A nanobody is modelled against a PqqD family protein from a Verrucomicrobiota bacterium, with its CDR3 lying along a target strand and reaching across to a neighbouring helix. The structures and outcomes described here are a model's predictions of that interface, not experimental measurements.

Target: MTMDSIVVAGNDQVTTDLDGETIGLQMANGIYFNLNPVGTSVWKLIQEPRKVRRIYEELINEYTVQPEVCERDLLALLQQLAEAQLVIVES

Starting design: QVQLQESGGGLVQAGGSLRLSCAASGSITGPDSMGWYRQAPGKQREFVAISEGGRTDYAGSVKGRFTISRDNAKNTVYLQMNSLEPEDTAVYYCNVGFRGISYWGQGTQVTVSA

In silico complex, binder last:
Amino acid sequence: MTMDSIVVAGNDQVTTDLDGETIGLQMANGIYFNLNPVGTSVWKLIQEPRKVRRIYEELINEYTVQPEVCERDLLALLQQLAEAQLVIVES
Amino acid sequence: QVQLQESGGGLVQAGGSLRLSCAASGSITGPDSMGWYRQAPGKQREFVAISEGGRTDYAGSVKGRFTISRDNAKNTVYLQMNSLEPEDTAVYYCNVGFRGISYWGQGTQVTVSA
């Protein structure tokens, strides 16, 4: 996973927005998961294929966060989503 | 994928003890936090205990009776519940935080009879 990777939400979950957070159910394993407000912003952006760098730019614009912290945490989130099979990495 | 396996619930008489466990596996390789919540009938889900960053914390109603612990080699969190009271009756949920995602177990029933 790099800043030049293209990511998109997978097809094996059901999600809903509740008070600015995401509540999801992964169908294959029956596990509920929750994304906080920043993670919800990422999730909304990746409902279509999106370059990680573009996601980063939106987050920096929207939130008060140190650039290197944002990059590290965004990559960690997307990597975990991919490893959990909630996100597809297209390149 | 992510998997959470909860165990240890059941029926116990007041004053008894139970030990809950929750093993995290799959893509969860070093969770930031592991903890327990509970939901009694007709009530909102409430915090019970958490282990995060070498710290533990408890809800006031269980402090001194419940002990949370972790086995990092097994990615497993435990809740030792002593001196159980009927008010402790609830579904107990494992909660695991890793890389900005919060995961919930399916819950295990604990029933404390008078």
């Amino acid at each position: 996973m790099t800043m030049d990777s293209i990511v998109v939400a997978g097809n094996d979950q059901v999600t809903t927005d509740l008070d600015g957070e995401t509540i999801g159910l992964q169908m294959a394993n029956g596990i509920y998961f929750n994304l906080n407000p920043v993670g919800t912003s990422v999730w909304k952006l990746i409902q279509e294929p999106r370059k990680v760098r573009r996601i980063y730019e939106e987050l920096i614009n929207e939130y008060t966060v140190q650039p290197e912290v944002c990059e590290r945490d965004l990559l960690a989130l997307l990597q975990q989503l991919a490893e959990a099979q909630l996100v597809i990495v297209e390149s | 994928q992510v998997q959470l396996q909860e165990s240890g619930g059941g029926l116990v008489q007041a004053g008894g003890s139970l030990r809950l466990s929750c093993a995290a596996s799959g893509s969860i390789t070093g969770p930031d936090s592991m903890g327990w919540y509970r939901q009694a009938p007709g009530k909102q889900r409430e915090f019970v205990a958490i282990s995060e960053g070498g710290r533990t914390d408890y809800a006031g109603s269980v402090k001194g009776r419940f002990t949370i612990s972790r086995d990092n080699a097994k990615n497993t969190v435990y809740l030792q519940m002593n001196s159980l009271e009927p008010e402790d009756t609830a579904v107990y949920y494992c909660n695991v935080g890793f890389r900005g995602i919060s995961y919930w177990g399916q819950g295990t029933q604990v029933t404390v009879s008078a």

Numbering is sequential along each chain and follows no antibody scheme. Binder S102 in CDR3 and W104 in the framework pair backbone to backbone with target strand residues N34 and Y32. Binder I101 and Y103 rest on the strand's hydrophobic side chains and reach helical Q80. Binder F98 and R99 in CDR3 and S27 in CDR1 also meet that helix, while the nanobody's N-terminus lies by target N29, I31 and E83. This design begins as the current lead, and each trial alters the lead and is compared with it.

## Trial 1: positions 101 and 103

I101N+Y103E replaces an isoleucine lying against target F33, L35, L77, Q80 and L81, and a tyrosine that covers target I31 and F33 and hydrogen-bonds to Q80. Predicted affinity is far lower, and the model finds no reliable pose. Polar and charged groups are probably poor partners for this largely hydrophobic surface.

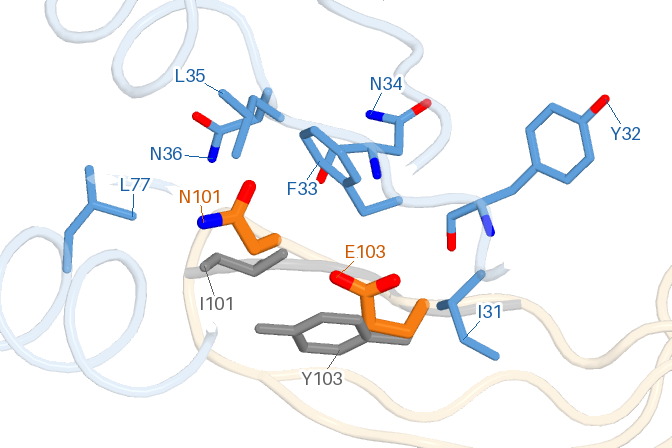
I101N+Y103E on the earlier pose near target I31, F33, L35 and L77, with old side chains gray, new ones orange and target residues blue. Here and below, any dashes link polar atoms that lie close in one sampled model; a bond that most other predictions lack is treated as absent in the text.

## Trial 2: positions 27, 102 and 103

S27G+S102R+Y103R alters the CDR1 serine that hydrogen-bonds to target Q80 and touches E83, the serine paired with target N34, and the tyrosine. The variant is much less likely to bind, by the model, and its placement is uncertain. Adjacent positive charges may suit the uncharged strand badly, though losing either hydroxyl bond to target Q80 could also matter.

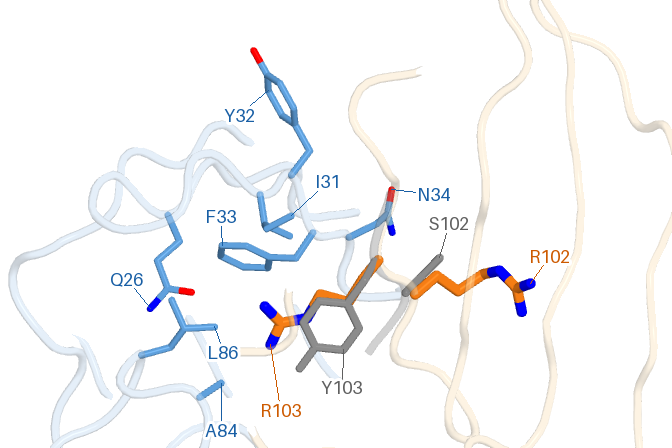
S102R+Y103R on the earlier pose, near target I31, F33 and N34.

## Trial 3: positions 100 and 103

G100P+Y103R changes a CDR3 glycine that only grazes target N34, L35 and L77, along with the tyrosine over target I31 and F33. The pair is predicted to weaken binding greatly, leaving no dependable pose. Proline may restrict a turn that glycine permits, and arginine may be a poor substitute for the ring.

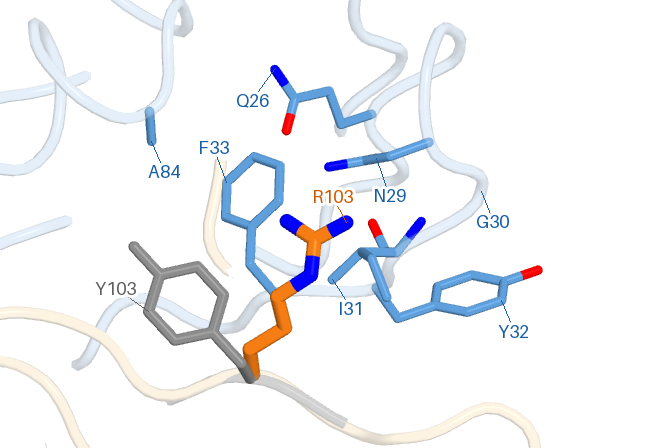
Y103R on the earlier pose, beside target I31, Y32 and F33.

## Trial 4: positions 28 and 103

I28V+Y103Q shortens a CDR1 residue in faint contact with target Q80 and replaces the tyrosine bonded to it. Predicted affinity falls steeply, and the model cannot settle on a complex. The valine is a mild change, so suspicion falls on glutamine, which can hydrogen-bond but offers no broad aromatic face.

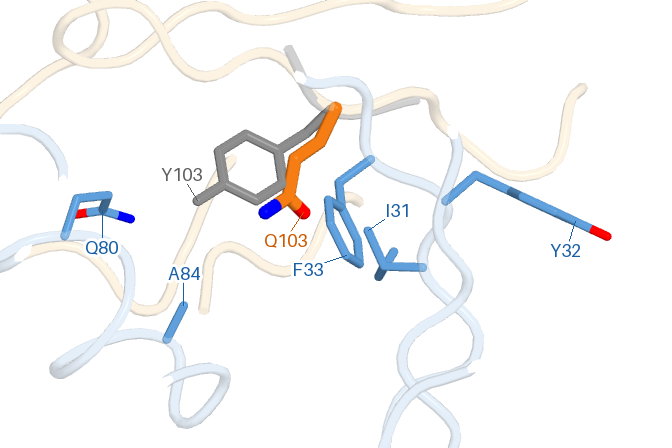
Y103Q on the earlier pose, near target I31, F33 and Q80.

## Trial 5: positions 27 and 102

S27L+S102M puts larger, nonpolar residues in place of the serines at target Q80 and N34. Binding is predicted to be much weaker, with no convincing pose. Leucine cannot reproduce the hydroxyl bond and may crowd the helix, but its effect cannot be separated from the methionine's.

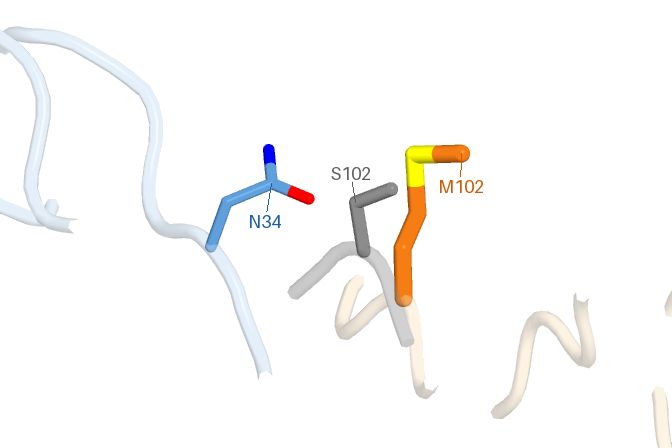
S102M beside target N34.

## Trial 6: positions 27 and 99

S27Y+R99L replaces the same CDR1 serine and an arginine that lies on target A76 and Q80 and forms a salt bridge with E83. The model makes this variant far less likely to bind and cannot place it securely. Bulk at position 27, the missing charge, or both may be responsible.

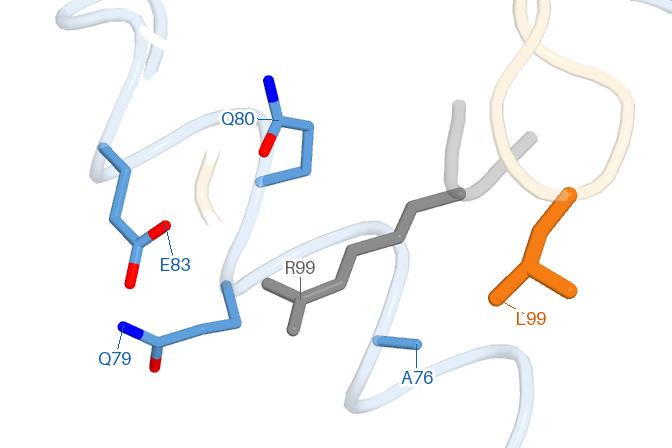
R99L on the earlier pose, by target A76, Q80 and E83.

## Trial 7: positions 30 and 102

G30N+S102F changes a CDR1 glycine with no steady target contact and the serine paired with target N34. The combination is predicted to strengthen binding and becomes the current lead. Binder N30 also makes no lasting contact, while F102 keeps the backbone bond and adds packing against target N34. Binder W104 gains a hydrogen bond to that asparagine, and Q1 trades its bond to target E83 for one to N29. Better coverage of the strand may explain the gain, though neither substitution is tested alone.

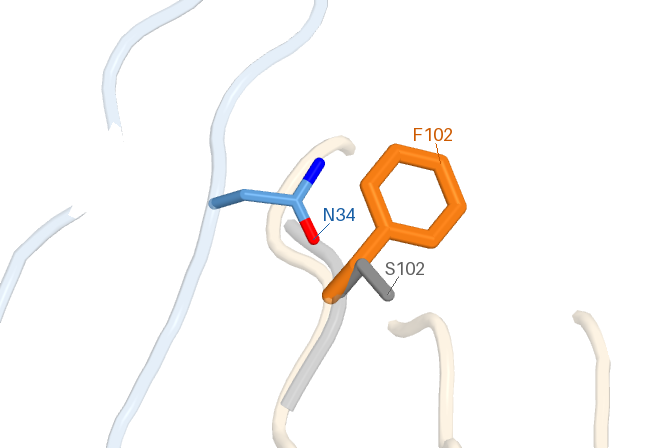
S102F next to target N34.

## Trial 8: positions 102 and 103

F102Q+Y103V removes the ring on target N34 and the tyrosine touching target I31 and Q80. Predicted affinity is far lower, and no trustworthy pose emerges. Valine favors strands, but is probably too short to span from the target's strand to its helix.

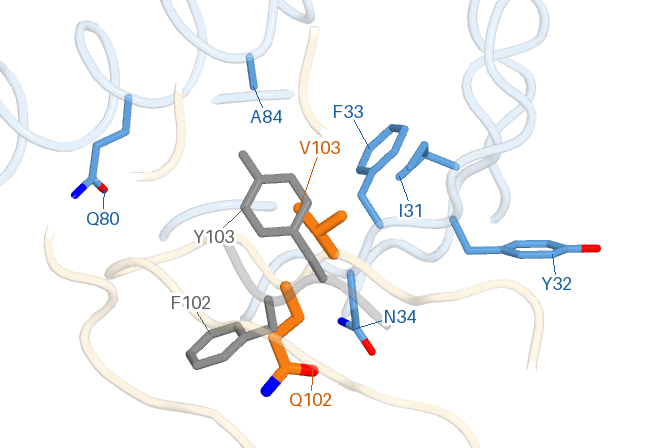
F102Q+Y103V near target I31, N34 and Q80.

## Trial 9: positions 27, 98 and 102

S27M+F98M+F102Y alters the serine and phenylalanine that meet target Q80, plus the ring on target N34. The set is predicted to weaken binding sharply, and the pose is unresolved. Tyrosine adds only a hydroxyl, so disturbance along the helix seems the likelier cause.

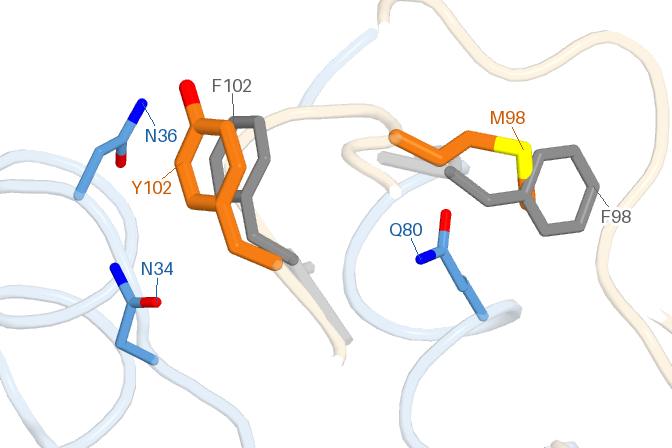
F98M+F102Y near target N34, N36 and Q80.

## Trial 10: positions 99 and 102

R99P+F102S removes the arginine bridged to target E83 and returns the residue on target N34 to serine. Predicted affinity is higher, making this the current lead. Binder P99 only brushes target L77, and S102 retains its backbone bond. Binder G100 gains a backbone bond to target N36, V2 meets target A84, and S27 shifts its hydrogen bond from target Q80 to the E83 backbone, while I101 leaves target Q80 and L81. Proline may shape the loop for longer backbone pairing. Neither the salt bridge nor the ring at 102 appears essential.

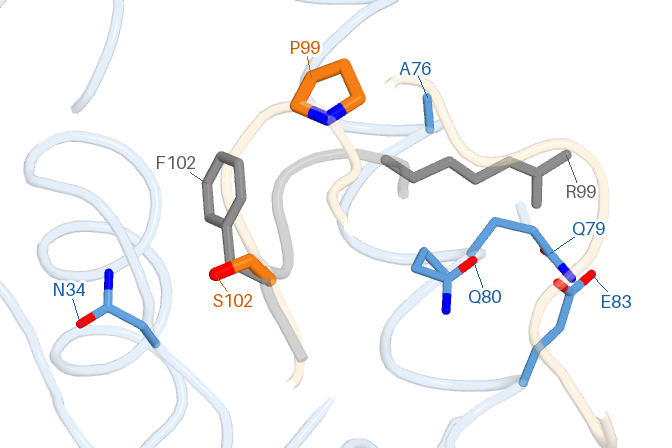
R99P+F102S near target N34, A76, Q80 and E83.

## Trial 11: positions 100 and 103

G100D+Y103L replaces the glycine paired with target N36 and the tyrosine, which now touches target A84 as well as I31, F33 and Q80. By the model, the variant is much less likely to bind. Binder D100 adds a hydrogen bond to target N36 and packs against N36 and L77. Binder L103 keeps the hydrophobic contacts but loses target Q80, and I101 loses target F33. Leucine may fill the site less well, and aspartate may be repelled by nearby target D73.

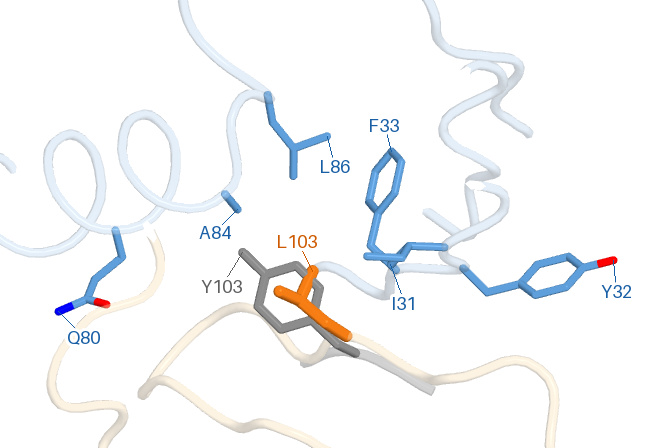
Y103L among target I31, F33, Q80 and A84.

## Trial 12: positions 100 and 101

G100A+I101L modifies that glycine and the isoleucine on target F33, L35 and L77. Predicted affinity is about the same, so the current lead stays. Binder A100 keeps the backbone bond and touches target L77, while L101 holds target F33 and L35 and exchanges L77 for L81. Similar hydrophobic coverage probably explains the tie. Binder Y103 loses its bond to target Q80 here, suggesting that this bond is not the tyrosine's whole value.

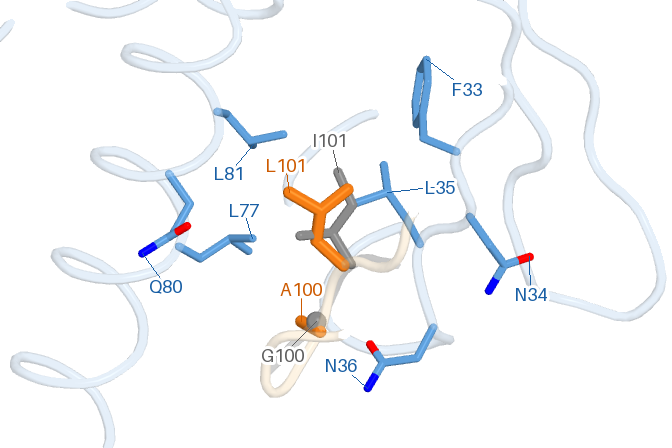
G100A+I101L near target F33, L35, N36, L77 and L81.

## Trial 13: positions 27, 99 and 103

S27G+P99Q+Y103V changes the serine bonded to target E83, the proline near target L77, and the tyrosine spanning strand and helix. Together they are predicted to weaken binding greatly. Binder Q99 reaches target D73, but G27 scarcely meets target E83 and V103 retains only target I31. The smaller residues probably give up more than glutamine adds.

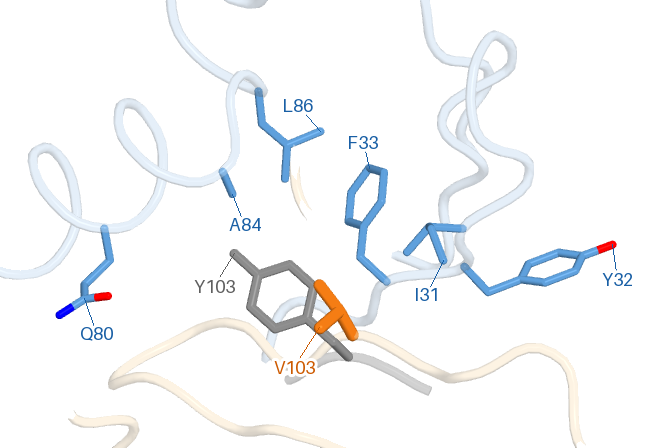
Y103V near target I31, F33, Q80 and A84.

## Trial 14: positions 30, 99 and 100

N30G+P99R+G100H restores two starting residues, at positions with little or no target contact, and enlarges the glycine paired with target N36. The variant is more likely to bind, by the model, and becomes the current lead. Binder H100 keeps the backbone bond, hydrogen-bonds to target N36 and D73, and packs against N36, V38 and L77. Binder R99 now forms its salt bridge with target D73 and bonds through its backbone to N36, while G30 has no steady contact. Histidine probably suits this spot because its ring offers both packing surface and polar nitrogens.

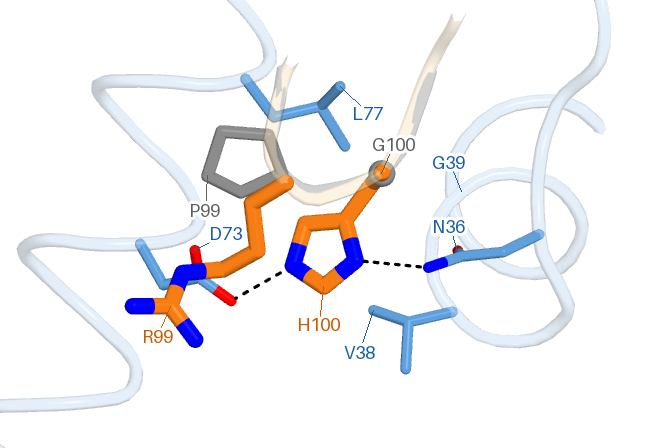
P99R+G100H near target N36, V38, D73 and L77.

## Trial 15: positions 100 and 103

H100W+Y103I replaces the histidine bonded to target N36 and D73 and the tyrosine at target I31, F33 and Q80. Predicted affinity drops a long way. Binder W100 packs more widely, reaching target L59 and L74, but loses the side-chain hydrogen bonds. Binder I103 hardly meets the strand, and V2 and S27 lose their bonds to target N29 and E83. Extra burial at one end apparently cannot offset these losses.

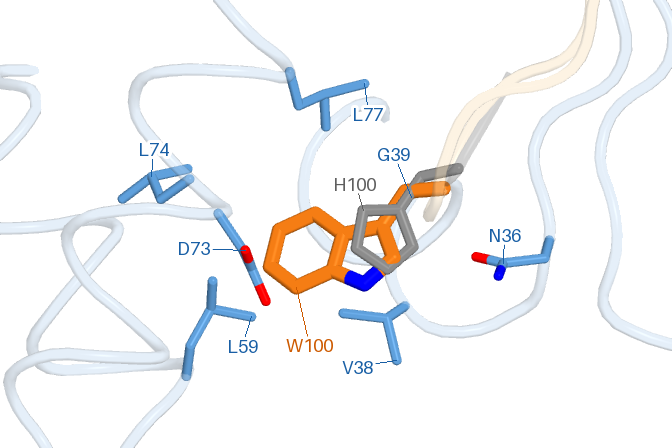
H100W among target N36, V38, L59, D73, L74 and L77.

## Trial 16: positions 102 and 103

S102L+Y103L places leucines where serine pairs with target N34 and tyrosine covers target I31 and F33. Binding is predicted to weaken markedly. Binder L102 keeps the backbone bond and packs against target N34, but L103 touches only target A84, and binder V2 and L4 both leave target I31. The tyrosine may help organize the framework contacts around it.

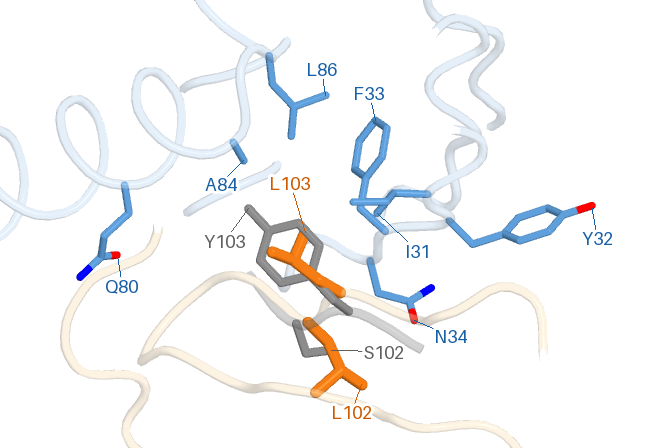
S102L+Y103L near target I31, F33, N34 and A84.

## Trial 17: positions 98 and 103

F98K+Y103T removes both aromatic residues that meet target Q80. The result is far less likely to bind, by the model, and has no reliable pose. A flexible lysine and a short threonine presumably cannot reproduce the rings' packing.

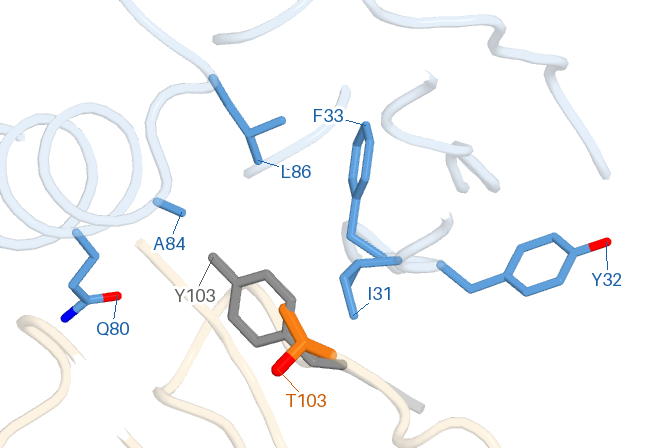
Y103T near target I31, F33 and Q80.

## Trial 18: positions 99 and 100

R99T+H100Q replaces the arginine and histidine that engage target D73. Predicted affinity is lower. Both new residues keep their bonds to target N36, and Q100 still packs against target V38 and L77, but neither bonds to D73. Losing that acidic partner is the likeliest explanation.

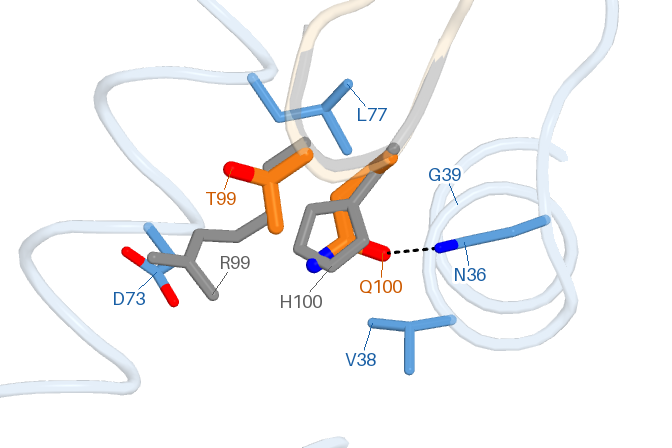
R99T+H100Q near target N36, V38, D73 and L77.

## What the target wants

The best design overall comes from trial 14, with a confidently modelled interface and far higher predicted affinity than the start.

Final design: QVQLQESGGGLVQAGGSLRLSCAASGSITGPDSMGWYRQAPGKQREFVAISEGGRTDYAGSVKGRFTISRDNAKNTVYLQMNSLEPEDTAVYYCNVGFRHISYWGQGTQVTVSA

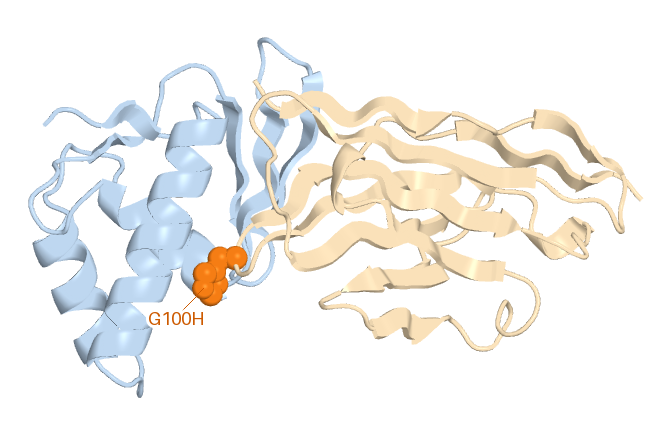
The whole final complex, with the target pale blue, the binder pale orange and the side chain that differs from the start as orange spheres.

The other accepted substitutions are all reversed along the way, leaving G100H as the only difference. Comparing start and finish therefore isolates it as the source of the net predicted gain.

The predictions favor a binder whose backbone pairs with target Y32, N34 and N36 through positions 104, 102 and 100. They favor histidine at 100, packing on target V38 and L77 and joining binder R99 in bonding to target D73. Position 101 suits isoleucine or leucine against target F33 and L35. Position 102 accommodates serine or phenylalanine, although variants with other residues there fare badly.

The predictions also favor keeping tyrosine at 103, across target I31, F33 and Q80, serine at 27, beside target E83, and phenylalanine at 98, on target Q80. Every variant that replaces one of these has far lower predicted affinity, though each carries other substitutions too. The changes to avoid, by the model, are charged, polar or aliphatic replacements for that tyrosine, bulk or glycine at 27, and giving up the bonds to target D73.